Scientist: The target is a TfoX N-terminal domain-containing protein from Myxococcia.

Target sequence: MERPSPETVAYYESALPDDPRSKPGQMFGHPCAYVNGNMFFGTFAQTVVARVGTERADELAAQDLRVFVPMSGRVWKEYVQVDRDEVPVERLRVLALEALEHTASLPPKAKKKAATKKAATKKAATKKAATKR

Starting minibinder: GKEEALEEIKKMKKYLKKNPNEIIPKEDIEFGIARIAFVAPLPYEGRNGLAVMWDEVLESDPLPEDPTAKEAVKILDKLEKKVKKQ

In silico complex, binder last:
């Protein structure tokens, strides 16, 4: 799996939101950023992807960006994919902010929420699960 | 190709094995597979064979939403076997 070039990493890093909800990190060694445990913005080979949501991704694709199709037969509809040579940093910053807001609205992905044998999060045993949301 | 895809699956498994009890969201596992499919495509029925095989593995043995890395490795083992058979 090809690691992003230094130029790709610099491009991605220049657009990271200055927002405390943004948690930059790595996904299998590739630079990516998370909000509430959901990836919103990241490197993908020598490109950058942003999770802007299906409706916004469709709007952008109808204009001039690419929808993200990393595997044939499966369009990752919430994402757009951008090339450094085609999309200036200023626009990437706007996309990253849009992606942060969209992805922040999604249900959180706390790894410990699988909490496992706690299973309590969905135990209908409290028949009145209403006491727990 | 095939050898490249197998090498990349092996690297992903090695990464996961470092912390076998860590919870890795299913979406991140799938993103990792997508990266491999993108850089090491396999022809299969006119499509990306890795994507098809991944879907077939998950249809038989669904990956939970919040798997442990160990559980993800087991699913990747099955994917690796399918790729080798191609």
């Amino acid at each position: 799996m090809e690691r992003p070039s230094p130029e790709t990493v610099a491009y991605y890093e220049s657009a990271l939101p200055d927002d405390p909800r943004s948690k930059p990190g790595q996904m299998f060694g590739h630079p990516c950023a998370y909000v509430n445990g959901n990836m919103f913005f990241g490197t993908f080979a020598q490109t950058v992807v942003a999770r802007v949501g299906t409706e916004r991704a469709d709007e952008l694709a109808a204009q001039d960006l690419r929808v993200f199709v990393p595997m044939s037969g499966r369009v990752w509809k919430e994402y757009v994919q951008v090339d450094r040579d085609e999309v200036p940093v200023e626009r990437l910053r706007v996309l990253a902010l849009e992606a942060l807001e969209h992805t922040a609205s999604l249900p959180p992905k706390a790894k410990k929420k699988a909490a496992t044998k706690k299973a309590a999060t969905k135990k209908a045993a409290t028949k009145k699960a209403a006491t727990k949301r | 190709g095939k050898e490249e895809a197998l090498e990349e699956i092996k690297k992903m498994k090695k990464y996961l094995k470092k912390n076998p009890n860590e919870i890795i969201p299913k979406e991140d596992i799938e993103f990792g597979i997508a990266r491999i499919a993108f850089v090491a495509p396999l022809p299969y029925e006119g499509r990306n064979g890795l994507a098809v095989m991944w879907d077939e593995v998950l249809e038989s043995d669904p990956l939970p939403e919040d798997p442990t890395a160990k559980e993800a490795v087991k699913i990747l083992d099955k994917l690796e076997k399918k790729v080798k058979k191609q």

Colleague: All structures and changes in binding here are computed predictions, not laboratory measurements.

Scientist: What does N48E do in a binder loop?

Colleague: The modelled interaction stays about the same. N48 makes a backbone hydrogen bond to target S72, while glutamate finds no lasting partner. Elsewhere, binder E30 gains a salt bridge to target R74, which may compensate. The starting design remains the parent.

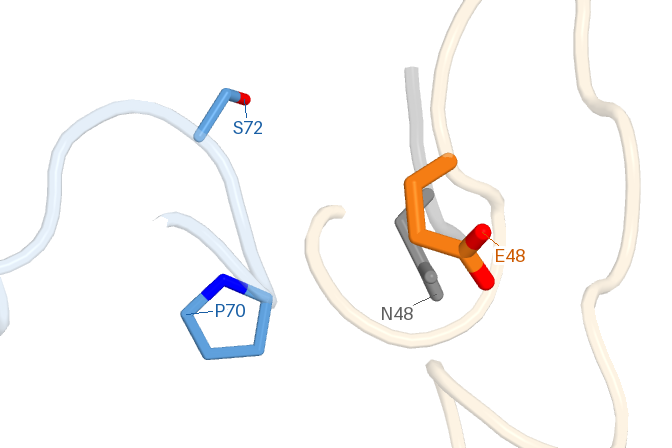
N48E near target P70 and S72, with the old side chain gray, the new one orange and target residues blue. In every panel, a dashed line is a polar contact in that particular model; a bond that most other predictions lack is treated as absent in the text.

Scientist: And I29V, in the binder's second helix?

Colleague: The modelled interface improves, and this becomes the parent. Both side chains only graze target F28, and binder E27 loses its salt bridge to target R51. The contacts don't explain why removing a little bulk helps.

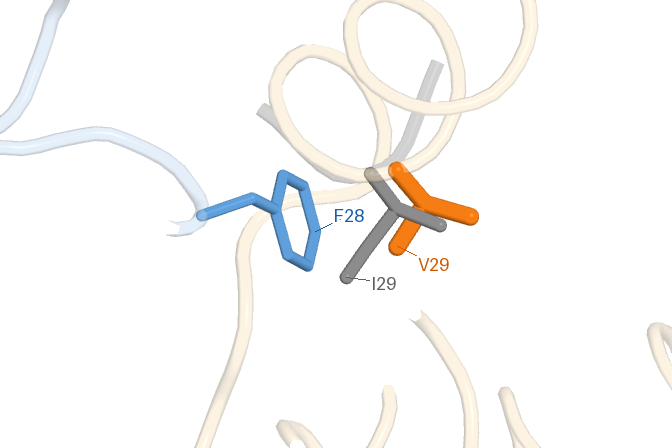
I29V beside target F28.

Scientist: What about D66E, in a binder loop?

Colleague: It is predicted to bind worse. Aspartate only brushes target A110, whereas the longer glutamate hydrogen-bonds to that residue's backbone. The extra bond evidently doesn't ensure a better interface, and D66 stays.

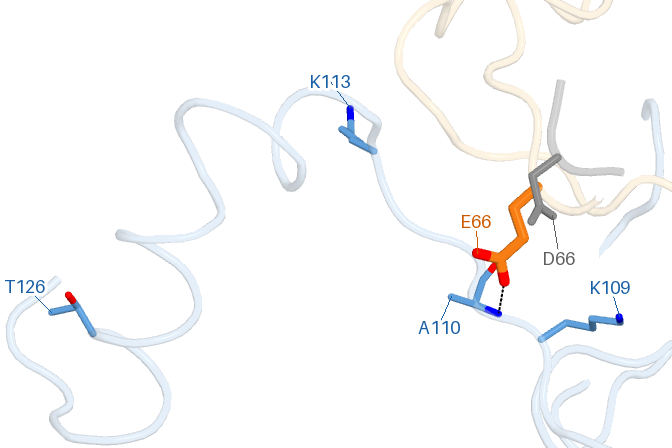
D66E with target K109, A110, K113 and T126.

Scientist: How does the loop substitution R47K fare?

Colleague: It is predicted to be harmless, with no real gain. Both positively charged side chains make only glancing contact with target S72, so there is probably little to disturb. Binder A51 adds a backbone hydrogen bond to target R74, but the parent is unchanged.

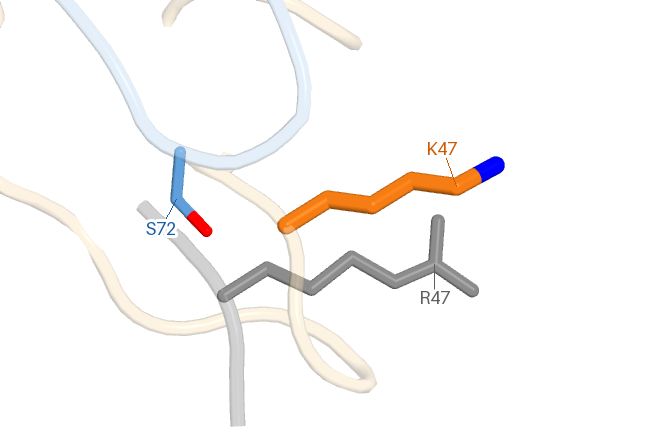
R47K beside target S72.

Scientist: What happens with F31G, in the second helix?

Colleague: The modelled interaction gets far weaker. F31 nestles among target M27, M39, F44, V49, F68, W76 and Y79, a hydrophobic, aromatic pocket well suited to a phenyl ring. With glycine, the binder can no longer be placed reliably on the target. Emptying the pocket is the likely cause, though glycine also tends to destabilize helices. F31 is retained.

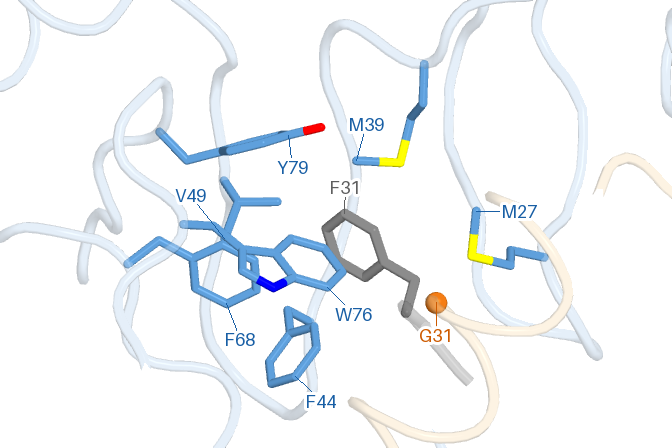
F31G among target M27, M39, F44, V49, F68, W76 and Y79.

Scientist: And L58Y, in the third helix?

Colleague: The modelled interface deteriorates, so leucine stays. Neither residue holds a contact with the target, yet binder E8 loses its hydrogen bond to the backbone of target M1. Any effect is presumably indirect, perhaps through the binder's own packing.

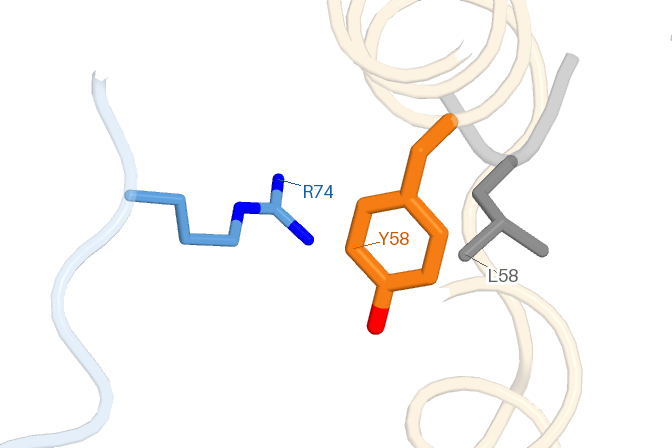
L58Y with target R74.

Scientist: What does W54E do in that same helix?

Colleague: This substitution is predicted to be harmful. Tryptophan just skims target R74, while glutamate forms a salt bridge with it. Binder Y15 also gains contact with target G29, binder F38 with target P70, and binder A51 a backbone hydrogen bond to R74. Those gains don't explain the decline, but the large ring may support the binder's fold. The parent keeps W54.

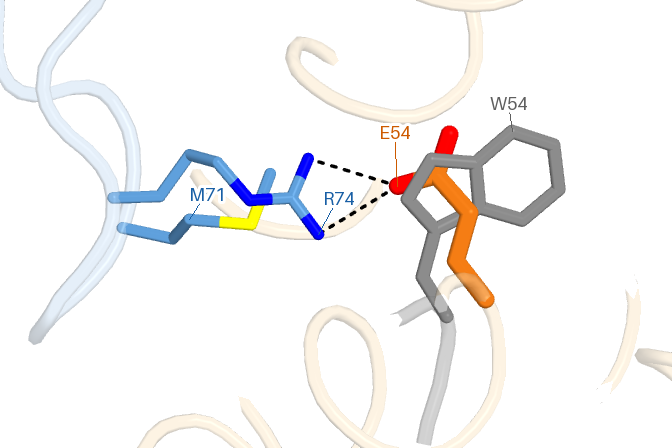
W54E near target M71 and R74.

Scientist: What about R47K+D66E together?

Colleague: The pair is predicted to bind worse and is dropped. Neither new residue keeps even the faint contact of its predecessor, with target S72 and A110 respectively. Binder Y15 reaches target G29, but binder E8 loses its bond to target M1, binder D28 its packing against target Y34, and binder E65 its salt bridge to target K109. The single substitutions point to D66E as the likelier cause.

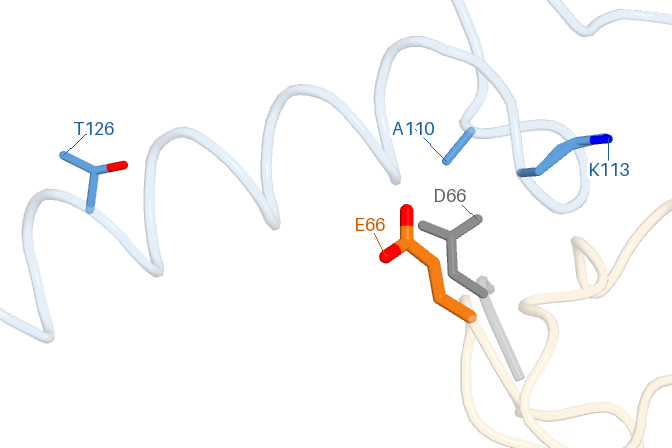
D66E from the R47K+D66E trial, with target A110, K113 and T126.

Scientist: How does D28E fare, in the second helix?

Colleague: The modelled interaction gets weaker. D28 rests against target Y34 and hydrogen-bonds to it. Glutamate preserves both interactions, adding contact with target M27 and a salt bridge to target K111. The shorter acid may fit with less strain, though the contacts alone don't show why. Aspartate stays.

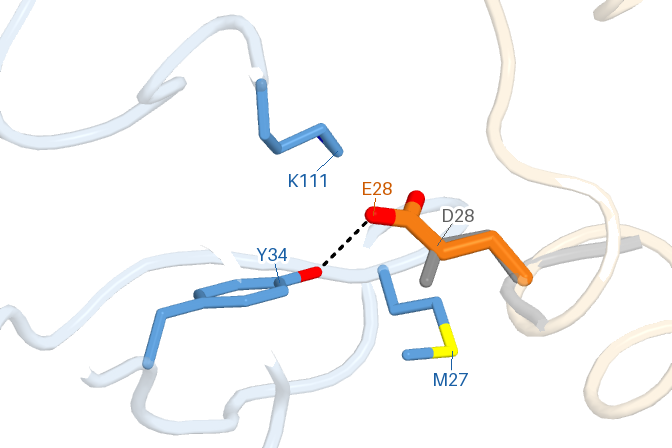
D28E with target M27, Y34 and K111, the old binder superimposed on the new pose.

Scientist: And E30D+F38I, both in the second helix?

Colleague: The modelled interaction gets stronger, making this the new parent. D30 keeps the glutamate's contact with target W76 and adds a salt bridge to target R74. I38 still lies against target F44 but gives up the phenylalanine's contact with target A45. Binder E27 also regains its salt bridge to target R51 and hydrogen-bonds to target Y79. Better charge pairing and a more compact hydrophobic fit are both plausible, but neither substitution is tested alone.

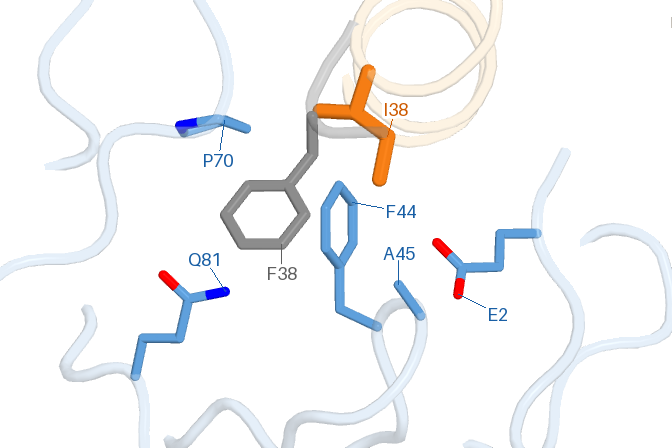
F38I from the E30D+F38I trial, with target E2, F44, A45, P70 and Q81.

Scientist: What does D55Y do in the third helix?

Colleague: It is predicted to be helpful and is carried forward. Aspartate's salt bridge to target R74 gives way to a ring lying against both R74 and target M71. Aromatic rings pair well with methionine and arginine, so this patch may prefer being covered.

The wider interface shifts too. Binder I23 gains a backbone-to-backbone hydrogen bond with target K111, and binder A34 contacts target W76. Binder E27 trades target R51 and Y79 for a salt bridge to K109, while binder A37 leaves target M71.

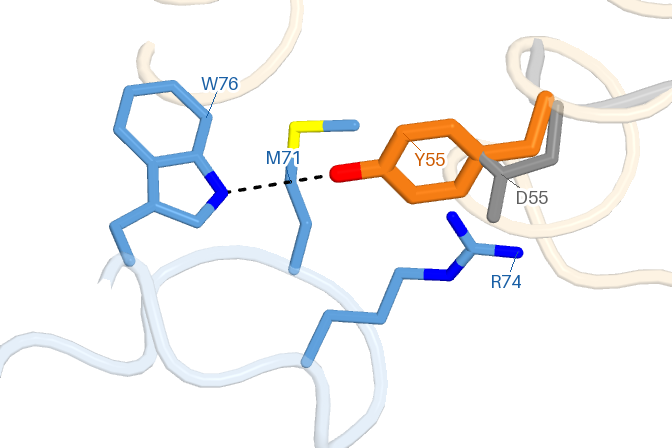
D55Y with target M71, R74 and W76, the old binder superimposed on the new pose.

Scientist: What about I38L, in the second helix?

Colleague: Predicted binding is essentially unchanged. Leucine meets target F44 just as isoleucine does, suggesting that the branching of this hydrophobic side chain matters little. The parent keeps I38.

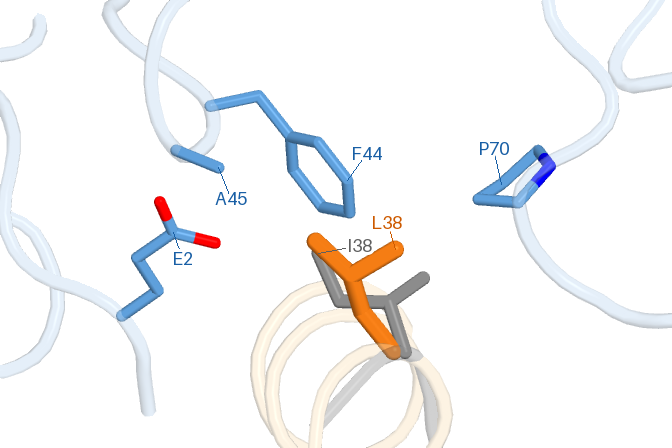
I38L with target E2, F44, A45 and P70.

Scientist: And Y15W, in the first helix?

Colleague: The modelled interface holds steady. Either ring sits against target F28, so the larger one seems to add little. Binder D66 gains a salt bridge to target K109 without any clear benefit, and Y15 stays.

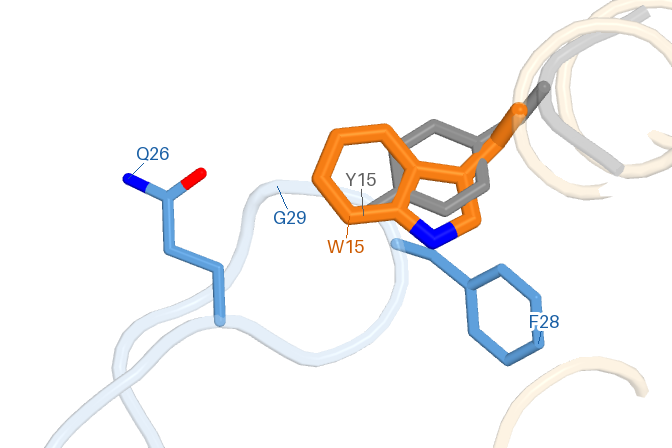
Y15W with target Q26, F28 and G29.

Scientist: What happens with I38Y?

Colleague: This design is predicted to bind worse. Tyrosine keeps the contact with target F44 and extends to A45, while binder T68 loses touch with target K113. The long ring and its hydroxyl may be awkward to accommodate here, so isoleucine remains.

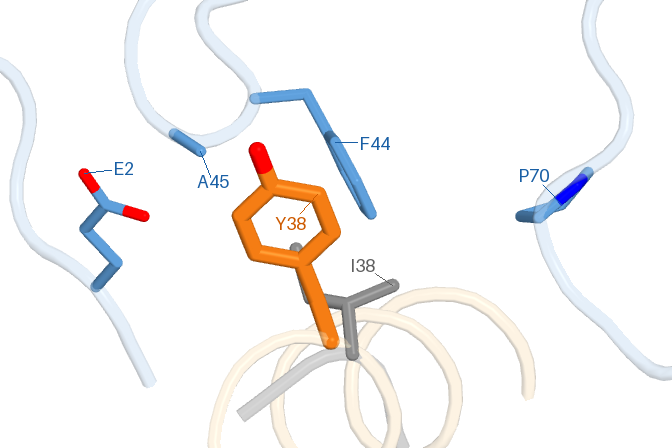
I38Y with target E2, F44, A45 and P70.

Scientist: And I38H?

Colleague: The modelled interaction is about level with the parent's, which stays. Histidine contacts target F44 and A45 and hydrogen-bonds to target E2, while binder I23 loses its backbone bond to target K111. Since histidine reaches A45 without penalty, that contact is unlikely to be tyrosine's problem. A smaller ring with a polar partner seems acceptable.

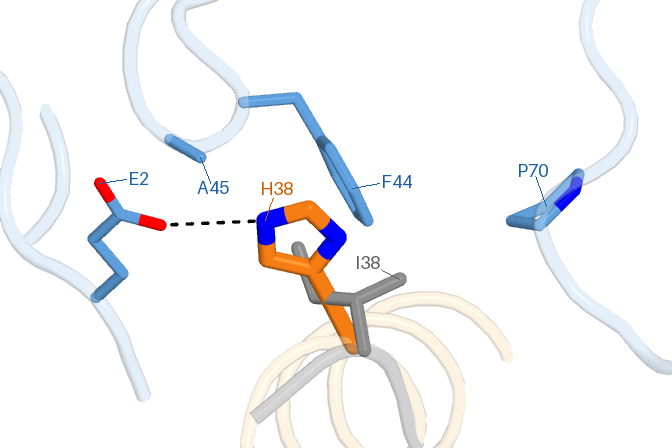
I38H with target E2, F44, A45 and P70.

Scientist: How does F31M+R35L fare, in the second helix?

Colleague: The modelled interface deteriorates sharply, and the pair is discarded. M31 still touches target M27, M39, F68 and W76 but misses F44, V49 and Y79. L35 keeps arginine's contacts with target M1, H30 and F44 and adds A45, but cannot hydrogen-bond to the backbone of target T43. Binder E27 gains contact with target W76, while binder I23 comes away from target K111, K112 and K113. A poorly filled pocket would agree with the F31G result, but the lost hydrogen bond may matter too, and this trial cannot separate them.

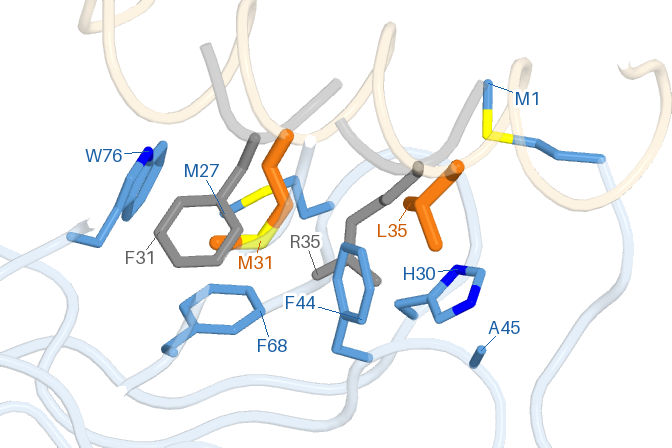
F31M+R35L with target M1, M27, H30, F44, A45, F68 and W76.

Scientist: Which design comes out best overall?

Colleague: The one carrying I29V+E30D+F38I+D55Y. It is predicted to bind far better than the starting design, and its modelled interface is a confident one.

Final sequence: GKEEALEEIKKMKKYLKKNPNEIIPKEDVDFGIARIAIVAPLPYEGRNGLAVMWYEVLESDPLPEDPTAKEAVKILDKLEKKVKKQ

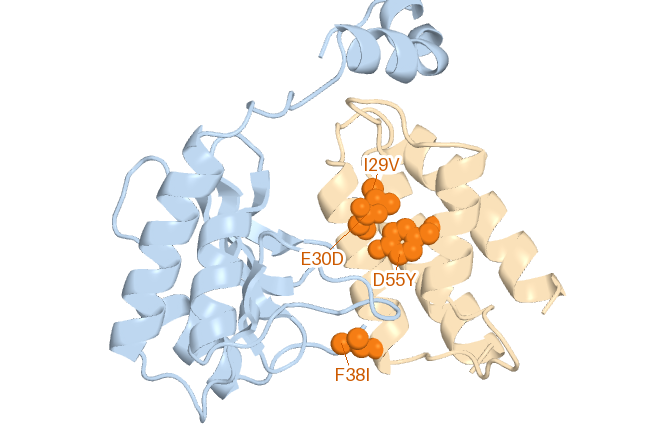
The final complex, with the target pale blue, the binder pale orange and side chains that differ from the start as orange spheres.

Scientist: So what does this target want from a binder?

Colleague: The predictions favor a second helix that seats F31 in the target's hydrophobic pocket. Around it, they favor the short acid D28 bonded to target Y34, and tyrosine over aspartate at binder position 55, covering target M71 and R74. Binder position 38, against target F44, accepts isoleucine, leucine or histidine about equally. Valine is preferred at binder position 29 for unclear reasons, while support for D30 and for keeping R35 comes only from paired substitutions.

The best model also has binder M12, Y15, L16 and I24 forming a hydrophobic patch on target F28, the small A34 tucked against target F44, P70, M71 and W76, and I23 running along the target's lysine-rich tail. Of these, only position 15 is varied, and tryptophan serves about as well as tyrosine.

On the binder, the predictions argue against removing the F31 ring, lengthening the acids at 28 or 66, placing tyrosine at 38 or 58, and swapping W54 for glutamate. A new salt bridge or hydrogen bond is not enough reason to choose a substitution, since several designs gain one and are still predicted to bind worse.